# Side-chain replacements in a minibinder against 2-aminoethanethiol dioxygenase

The target is 2-aminoethanethiol dioxygenase, a thiol-oxidizing enzyme, here from a ray-finned fish. Its site is a largely hydrophobic surface of β-strands and adjoining loops, which the 91-residue starting binder covers mainly with three helices.

Target sequence: MGVFLLKGGSSIPLHDHPEMNGMLKVLYGKVSISCFDKLDNPPDAASEAQFNPPVQSYQKNGLRRSILRSVGEYTQHSGPCILTPKKDNLHQINAVDGPAAFLDILAPPYDQDDGRDCHYYKVLENGDVKLETGEQKEMWLLEIPQPTDFWCGAEPYPGPQVTL

Starting binder: MKFKDLSEDFSILDYRIELLEVFLEHFPDMDESDFEEMSRILEKFKEQQEEIENGEDEDIKAFTLSDLLKALEKLESSSRVSVPDPRVRIQ

Co-folded model of the target and the binder:
């Protein structure tokens, strides 16, 4: 359970919450949250697709078909953003119009040794995923290493404890 | 559930308690060991809240809106910040 701070204009990259339930409550500012879920698709479905940037052969095992569930704005006046193992499990969080802060509960917590590691994704452009599924868009994701250009709040505490 | 806005009278600790109560009500089918652990954490937060309200522990204070804004101002002035522990947002 943690309090997260975002610089204005910064983002938490698209990531997953394997086998977890979660709630995210904005405390200050405004965030835009894009929610996705992974779909079960054979990887060979992407062999004919053209992506921008192009996907290299060694990256093809990281391709995941997904569906965009929603894009919404959240403030301190909004109800919590909710995720489960099968619904809204992947999200990207963008601070809009200045800095933002939010409170996050995940249960069970991330546990690398128990197969609940955080994975990061990039949405691929110009994918050939069909867009005529009503209000929900099917999209290709590429699993990537954790980006180095964003803030991540899970490191050990070096100073005195405070209540937040 | 409607949450109060963060203010000088409604701290981040108050938010933690309310959100954790909502979480436990919303996910009644979670694993029992997770439910028990989160319930224990909730009781610890409520004890801290009582201690702060009674002035019993000078080493624990509630973080309010002004504390949060100060932390955000510090973050905005830095070039890159990796926060080591989510419970510690203020240097």
């Amino acid at each position: 359970m943690g309090v997260f701070l975002l610089k204005g204009g910064s983002s938490i990259p698209l990531h997953d919450h394997p086998e977890m339930n979660g709630m995210l409550k904005v405390l200050y500012g405004k965030v835009s949250i894009s929610c996705f879920d992974k779909l079960d698709n054979p990887p060979d479905a992407a062999s004919e697709a053209q992506f921008n940037p192009p996907v290299q052969s060694y990256q093809k095992n990281g391709l995941r078909r997904s569906i965009l569930r929603s894009v919404g704005e959240y403030t301190q006046h909004s109800g919590p953003c909710i995720l489960t193992p099968k619904k809204d499990n992947l999200h990207q969080i963008n601070a809009v119009d200045g800095p933002a802060a939010f409170l996050d509960i995940l249960a069970p917590p991330y546990d690398q040794d128990d197969g609940r590691d955080c994975h990061y994704y990039k949405v691929l452009e110009n994918g050939d995923v069909k867009l005529e599924t009503g209000e929900q868009k099917e999209m290709w994701l590429l699993e990537i290493p954790q980006p180095t250009d964003f803030w991540c709040g899970a490191e050990p505490y070096p100073g005195p404890q405070v209540t937040l | 559930m409607k949450f109060k806005d963060l203010s000088e009278d409604f701290s981040i600790l108050d938010y933690r308690i309310e959100l954790l109560e909502v979480f436990l009500e919303h996910f009644p089918d979670m694993d029992e060991s997770d439910f028990e652990e989160m319930s224990r954490i909730l009781e610890k937060f409520k004890e801290q809240q009582e201690e702060i309200e009674n002035g019993e522990d000078e080493d624990i204070k509630a973080f309010t809106l002004s504390d949060l804004l100060k932390a955000l101002e510090k973050l905005e002035s830095s070039s890159r910040v990796s926060v080591p522990d989510p419970r510690v947002r203020i240097q």

All structures, and all judgments of whether binding rises, falls or holds, are computed rather than measured. Each variant is made from the baseline, the best design so far, and compared with it. Replaced residues belong to the binder, and the residues they contact belong to the target.

## V22I + M38W + V88L

V22 in helix 1 touches target M23, M38 in helix 2 touches A107, and V88 has no steady partner. Carrying these replacements, the binder is predicted to bind better and becomes the baseline. The pose shifts: I22 keeps M23, L88 remains free, and W38 reaches M1 and I105. The broad indole plausibly covers more hydrophobic surface, although its contribution is not isolated.

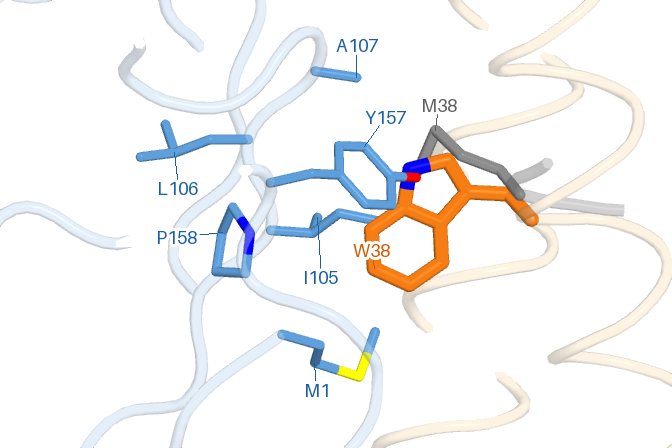
M38W near target M1, I105 and A107, with the old side chain gray, the new one orange and target residues blue. Dashes in these pictures mark polar contacts in a single prediction; the description keeps to bonds found in a majority of the models.

## D34E + P84H + P86L

D34 grazes target P108. In the binder's strand, P84 has no steady contact and P86 rests on F4. Against the target, this variant is predicted to perform better, and it is carried forward. In a shifted pose, E34 lies against A107 and P108. H84 and L86 form backbone hydrogen bonds with L5 and V3, respectively; H84 also bonds to E155, and L86 packs among V3, L5, Y157 and P158. Proline lacks an amide hydrogen, so removing both probably permits strand pairing.

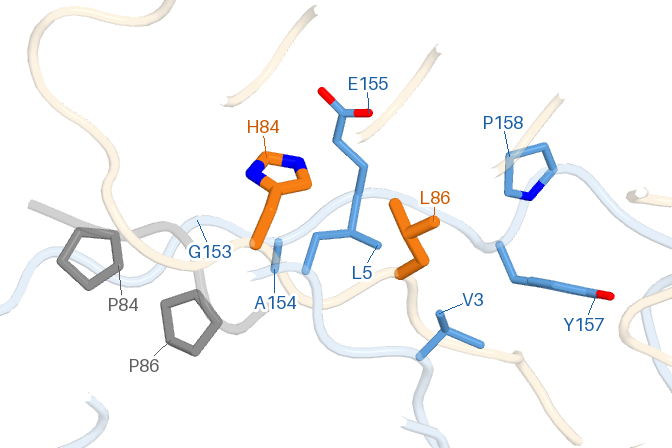
P84H + P86L with target V3, L5, E155 and Y157.

## L6M + R16F + S78Y + S82V

Binder L6 touches target L27, while R16 contacts M1, L103 and Y157. S78 and S82 hydrogen-bond to K7, and S82 also to S10 and W151. Swapping in these replacements is predicted to leave a far weaker binder. No reliable pose emerges, so the cause is unresolved, though bulkier residues may disturb the serine-bearing loop.

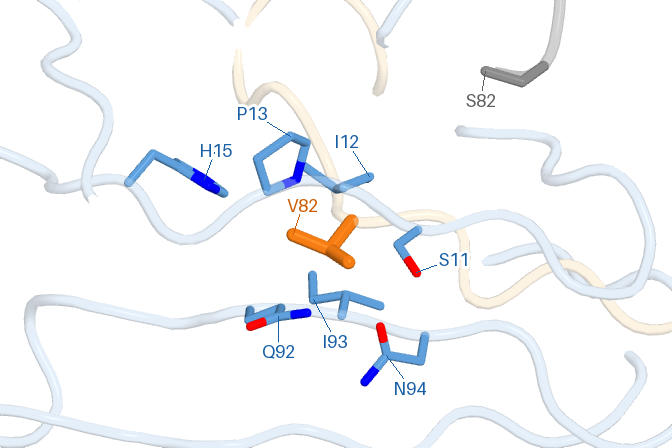
S82V with target S11, I12 and P13.

## F23A + F27M + Q48F

F23 covers target N21, G22, M23, I105 and A107, and F27 adjoins it over N21, M23, I82 and T84. Q48 touches P160 and hydrogen-bonds to the Q161 backbone. With these replacements, the complex is expected to form far less readily. The binder cannot be placed confidently. Losing two neighboring aromatic rings is a plausible cause.

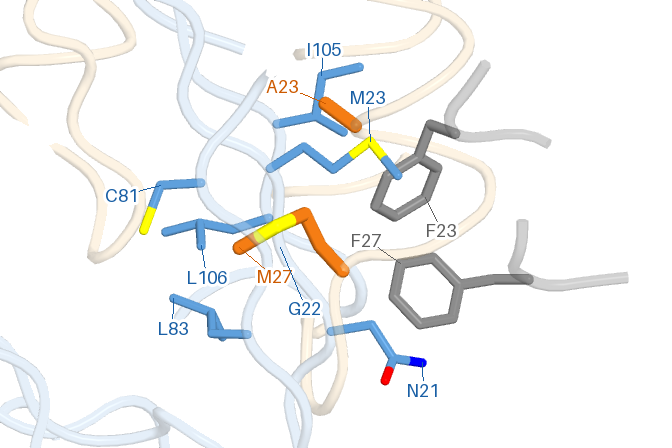
F23A + F27M with target N21, G22, M23 and I105.

## F45M + A71V + L88K

F45 contacts target M1 and V162, A71 brushes L5, and L88 now rests on Q161 and V162. Under these replacements, the modelled interface becomes much weaker. None of the new residues holds a steady contact. Flexible methionine and charged lysine probably cover the nonpolar V162 poorly.

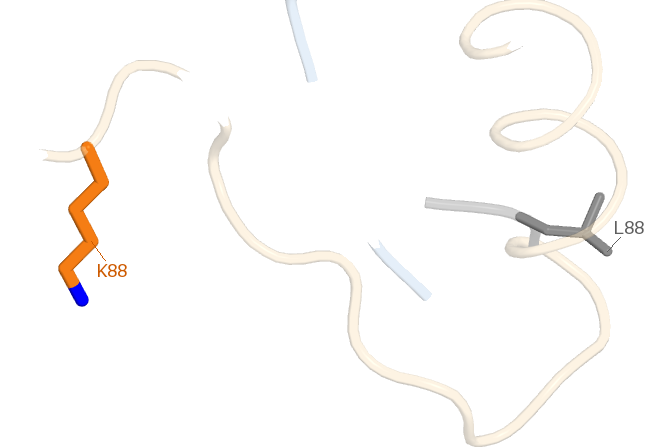
Close-up of L88K.

## R16M + I41V + L65M + H84V

R16 hydrogen-bonds to the target's M1 backbone and touches L103 and Y157, I41 meets L164, and L65 has no steady partner. H84 pairs with L5 and hydrogen-bonds to E155. The computed outcome is positive for binding, and this variant becomes the baseline. M16 keeps L103 and Y157, V41 adds V162, M65 grazes L27, and V84 retains the backbone pairing. Binder L88 now pairs with M1. Methionine may suit its nonpolar surroundings better than arginine, and valine favors strands, but the credit cannot be apportioned.

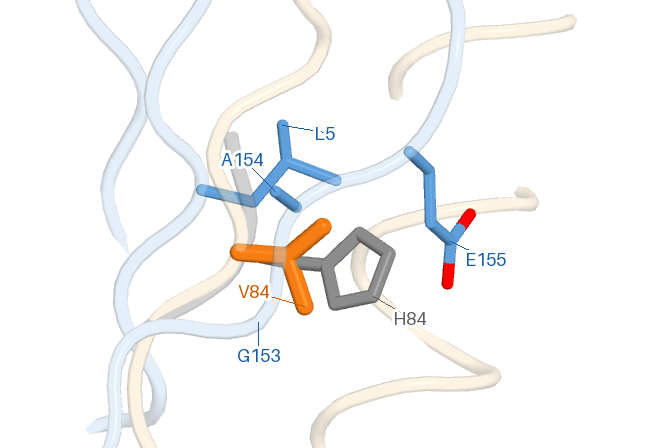
H84V with target L5, G153 and E155.

## R40P + F45H + F63N

R40 touches target L164, F45 touches V162, and F63 lies on Y157 and P158. Carrying these replacements, the binder is predicted to bind far worse. P40 keeps its contact, but H45 loses V162 and N63 loses P158. Polar residues likely serve this hydrophobic stretch poorly, and proline may distort helix 2.

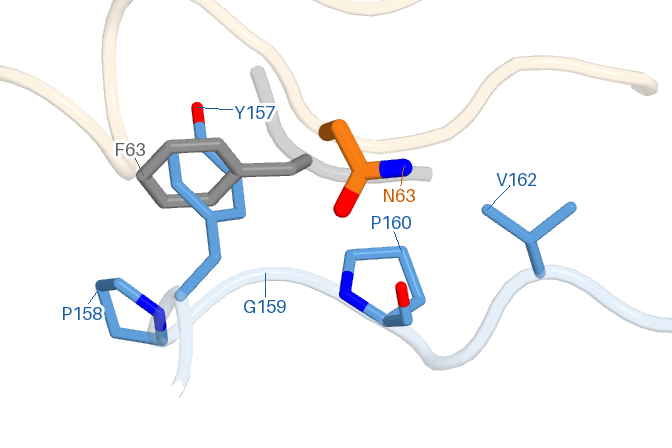
F63N with target Y157, P158 and P160.

## E34Q + W38I + V84P

E34 contacts target P108, W38 covers M1 and I105, and V84 pairs with L5. This variant is predicted to perform far worse than the baseline. Q34 keeps P108, but I38 only skims A107. P84 loses the backbone bond, and binder S82 loses its bonds to K7 and S10. Proline again appears incompatible with the pairing, though the loss of tryptophan may also contribute.

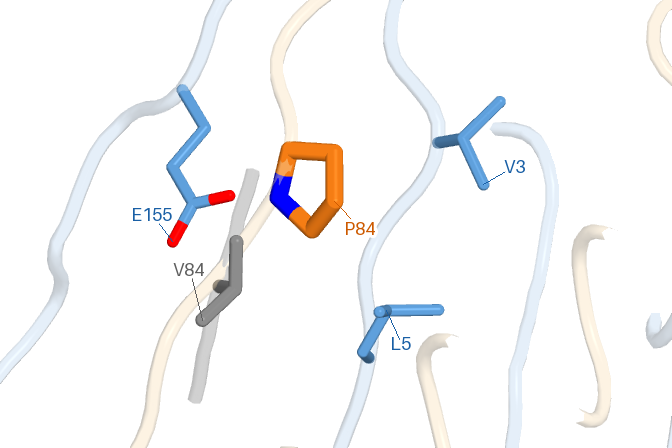
V84P with target V3, L5 and E155.

## K4R + L19K + I22A

K4 has no steady contact, L19 sits among target M23, K25, P80, L103 and I105, and I22 touches M23. Swapping in these replacements is expected to weaken binding greatly. R4 and A22 hold no steady contacts, and K19 retains only K25. Placing a charge in a hydrophobic patch, beside another lysine, is probably costly.

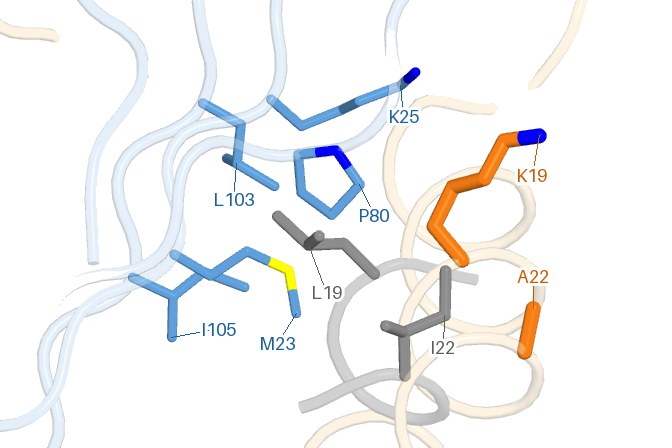
L19K + I22A with target M23, K25, L103 and I105.

## H26Y + E76H + S78W + L86S

H26 touches target M23 and I82, E76 contacts K7, G8 and P99, and S78 bonds to K7. L86 pairs with V3 and packs against L5 and P158. After these replacements, the complex is predicted to form far less readily. Without a dependable pose the reason is uncertain: S86 removes nonpolar bulk, while W78 may crowd its loop.

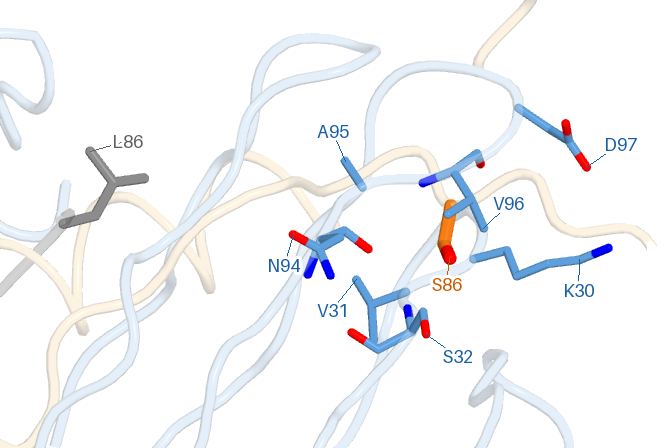
L86S with target K30, V31 and S32.

## E34D + Q48Y + R87E

E34 touches target P108, Q48 contacts P160 and Q161, and R87 touches A154 while pairing with E155 and Y157. Under these replacements, the modelled interface is neither stronger nor weaker, so the baseline stands. D34 and Y48 preserve their contacts, and E87 gives up A154 but keeps the pairing. The tolerated charge reversal suggests that position 87 acts mainly through its backbone.

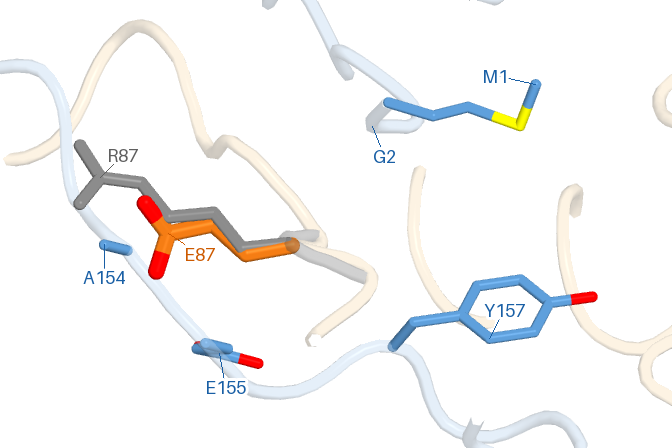
R87E with target A154, E155 and Y157.

## M16A + E34F + V81T + L86I

M16 contacts target L103 and Y157, E34 touches P108, V81 touches W151, and L86 packs against V3, L5 and P158. The computed outcome is negative for binding. F34 adds P109 and T81 keeps W151, but A16 reaches only M1. I86 stays paired, yet trades packing on V3 and P158 for Y157. Poorer filling at positions 16 and 86 may explain the decline.

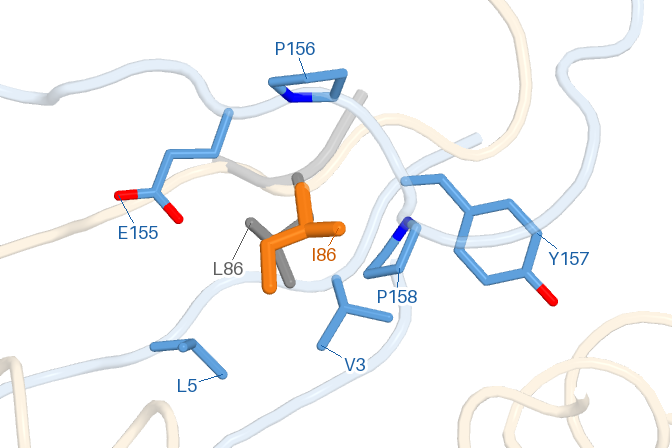
L86I with target V3, L5, Y157 and P158.

## K44R + L72E + V84K

K44 touches target V162, L72 contacts L5, Y28, A100 and A101, and V84 pairs with L5 beside E155. Carrying these replacements, the binder is predicted to bind like the baseline, which is retained. R44 adds a hydrogen bond to the T163 backbone and E72 one to Y28, while K84 stays paired and forms a salt bridge with E155. These polar gains may offset the hydrophobic packing lost at position 72.

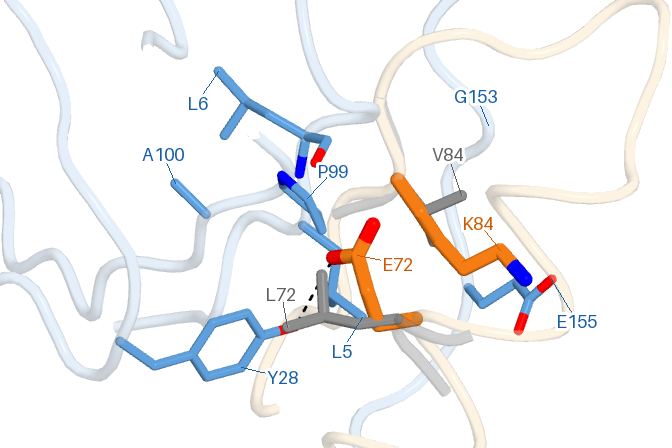
L72E + V84K with target L5, Y28 and E155.

## Y15M + F23Y + V41R + L86F

Y15 touches target L27, F23 spans N21 to M23 along with I105 and A107, V41 meets V162 and L164, and L86 lies on V3, L5 and P158. This variant is predicted to perform worse. M15 and F86 broaden their contacts, whereas Y23 loses A107 and R41 loses V162. Added polarity at these two nonpolar sites may outweigh the extra packing.

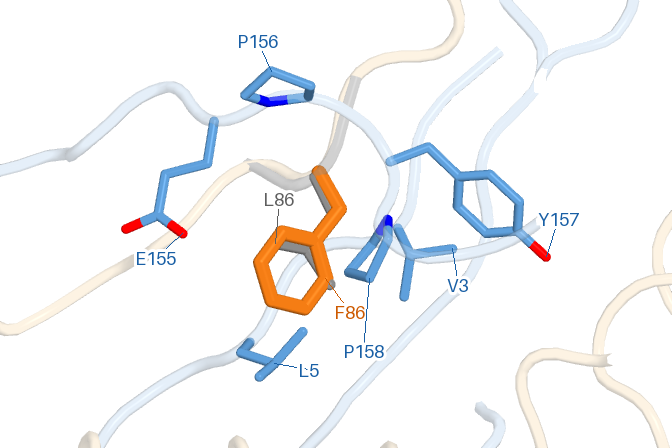
L86F with target V3, L5, E155 and Y157.

## Y15I + L69I + E76D + R87E

Y15 touches target L27, L69 touches Y28, E76 contacts K7, G8 and P99, and R87 pairs with E155 and Y157. Swapping in these replacements is expected to leave an equally good binder, and they are not kept. Both isoleucines hold their partners, E87 stays paired, and the shorter D76 only brushes K7 and G8. The reach of E76 therefore seems dispensable.

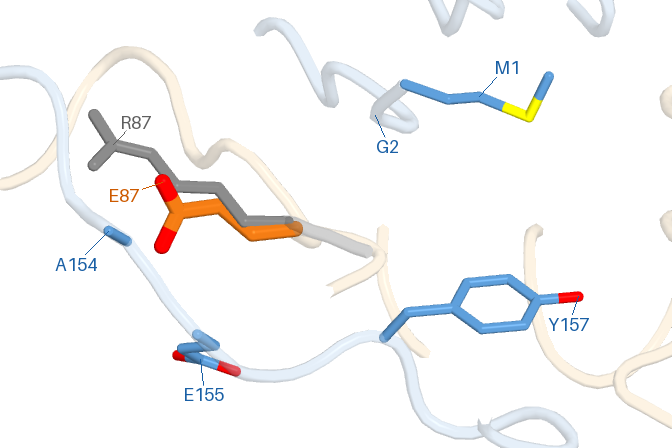
R87E with target M1, G2, E155 and Y157.

## I60L + L69I + D85K

I60 touches target P160, L69 touches Y28, and D85 rests on F4 while pairing with G153 and E155. With these replacements, the complex is predicted to form about as readily, leaving the baseline unchanged. All these contacts persist. The isomer exchanges are conservative, and position 85 apparently depends more on its backbone than on its charge.

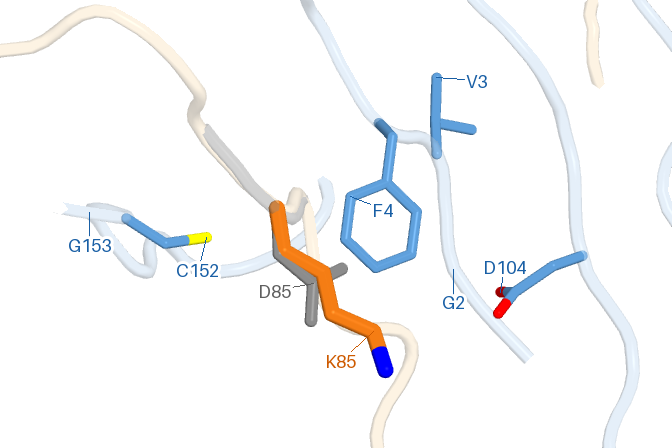
D85K with target F4, C152 and G153.

## F3Y + L69T + L75K + V83I

Binder F3 touches target K25, L69 touches Y28, and L75 lies on L5, L6 and K7. V83 packs against I12, F150 and C152 and pairs with G153. Under these replacements, the modelled interface becomes far weaker. The pose shifts: T69 keeps Y28, but Y3 moves to L5 and K7, I83 loses I12 and F150, and K75 exchanges its packing for a salt bridge with E155. That bridge probably cannot repay the lost hydrophobic contact.

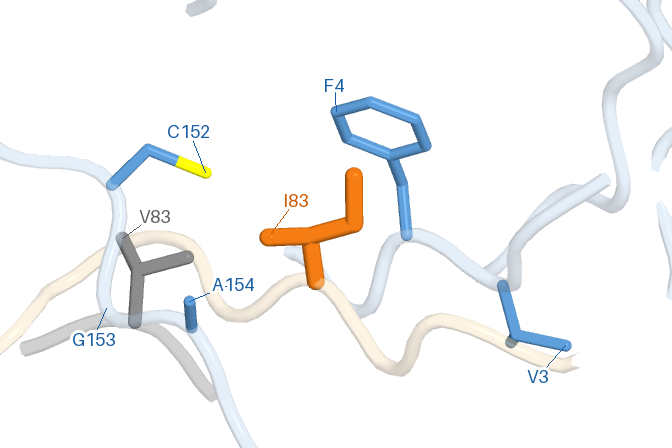
V83I with target F4, C152 and G153.

## The final design and the target's preferences

The best design carries R16M + V22I + D34E + M38W + I41V + L65M + P84V + P86L + V88L. It is predicted to bind far better than the starting binder, with a confidently modelled interface.

Final binder: MKFKDLSEDFSILDYMIELLEIFLEHFPDMDESEFEEWSRVLEKFKEQQEEIENGEDEDIKAFTMSDLLKALEKLESSSRVSVVDLRLRIQ

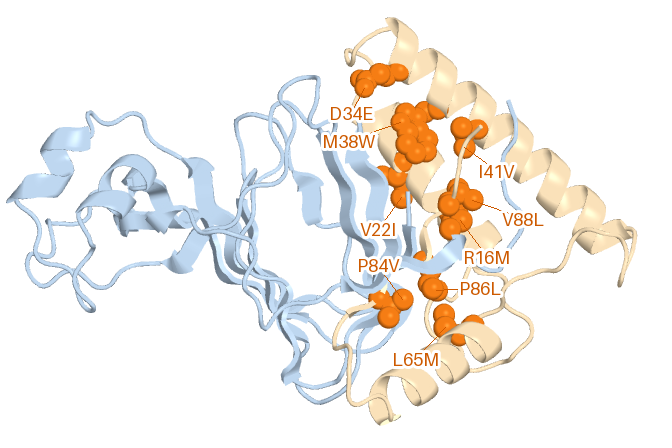
The whole final complex, with the target pale blue, the binder pale orange and side chains that differ from the start as orange spheres.

Because replacements came in groups, the preferences of individual positions are inferred. The predictions favor a binder strand, positions 83 to 87, that pairs with target V3 and L5 on one side and G153, E155 and Y157 on the other. Position 84 accepts valine, histidine or lysine, positions 85 and 87 tolerate either charge, and the favored designs have leucine at 86.

They also favor hydrophobic cover of two regions. Binder M16, L19, F23, F27 and W38 cover the surface around target M23, L103 and I105, while V41, F45, F63 and L88 meet the target's tail from Y157 to L164. Binder V83 and L75 add nonpolar packing, and small serines suit the loop at 78 and 82. The predictions argue against proline in the paired strand, against shrinking the aromatic residues at 23, 27, 38, 45 and 63, and against charge at 19, 41, 75 or 88.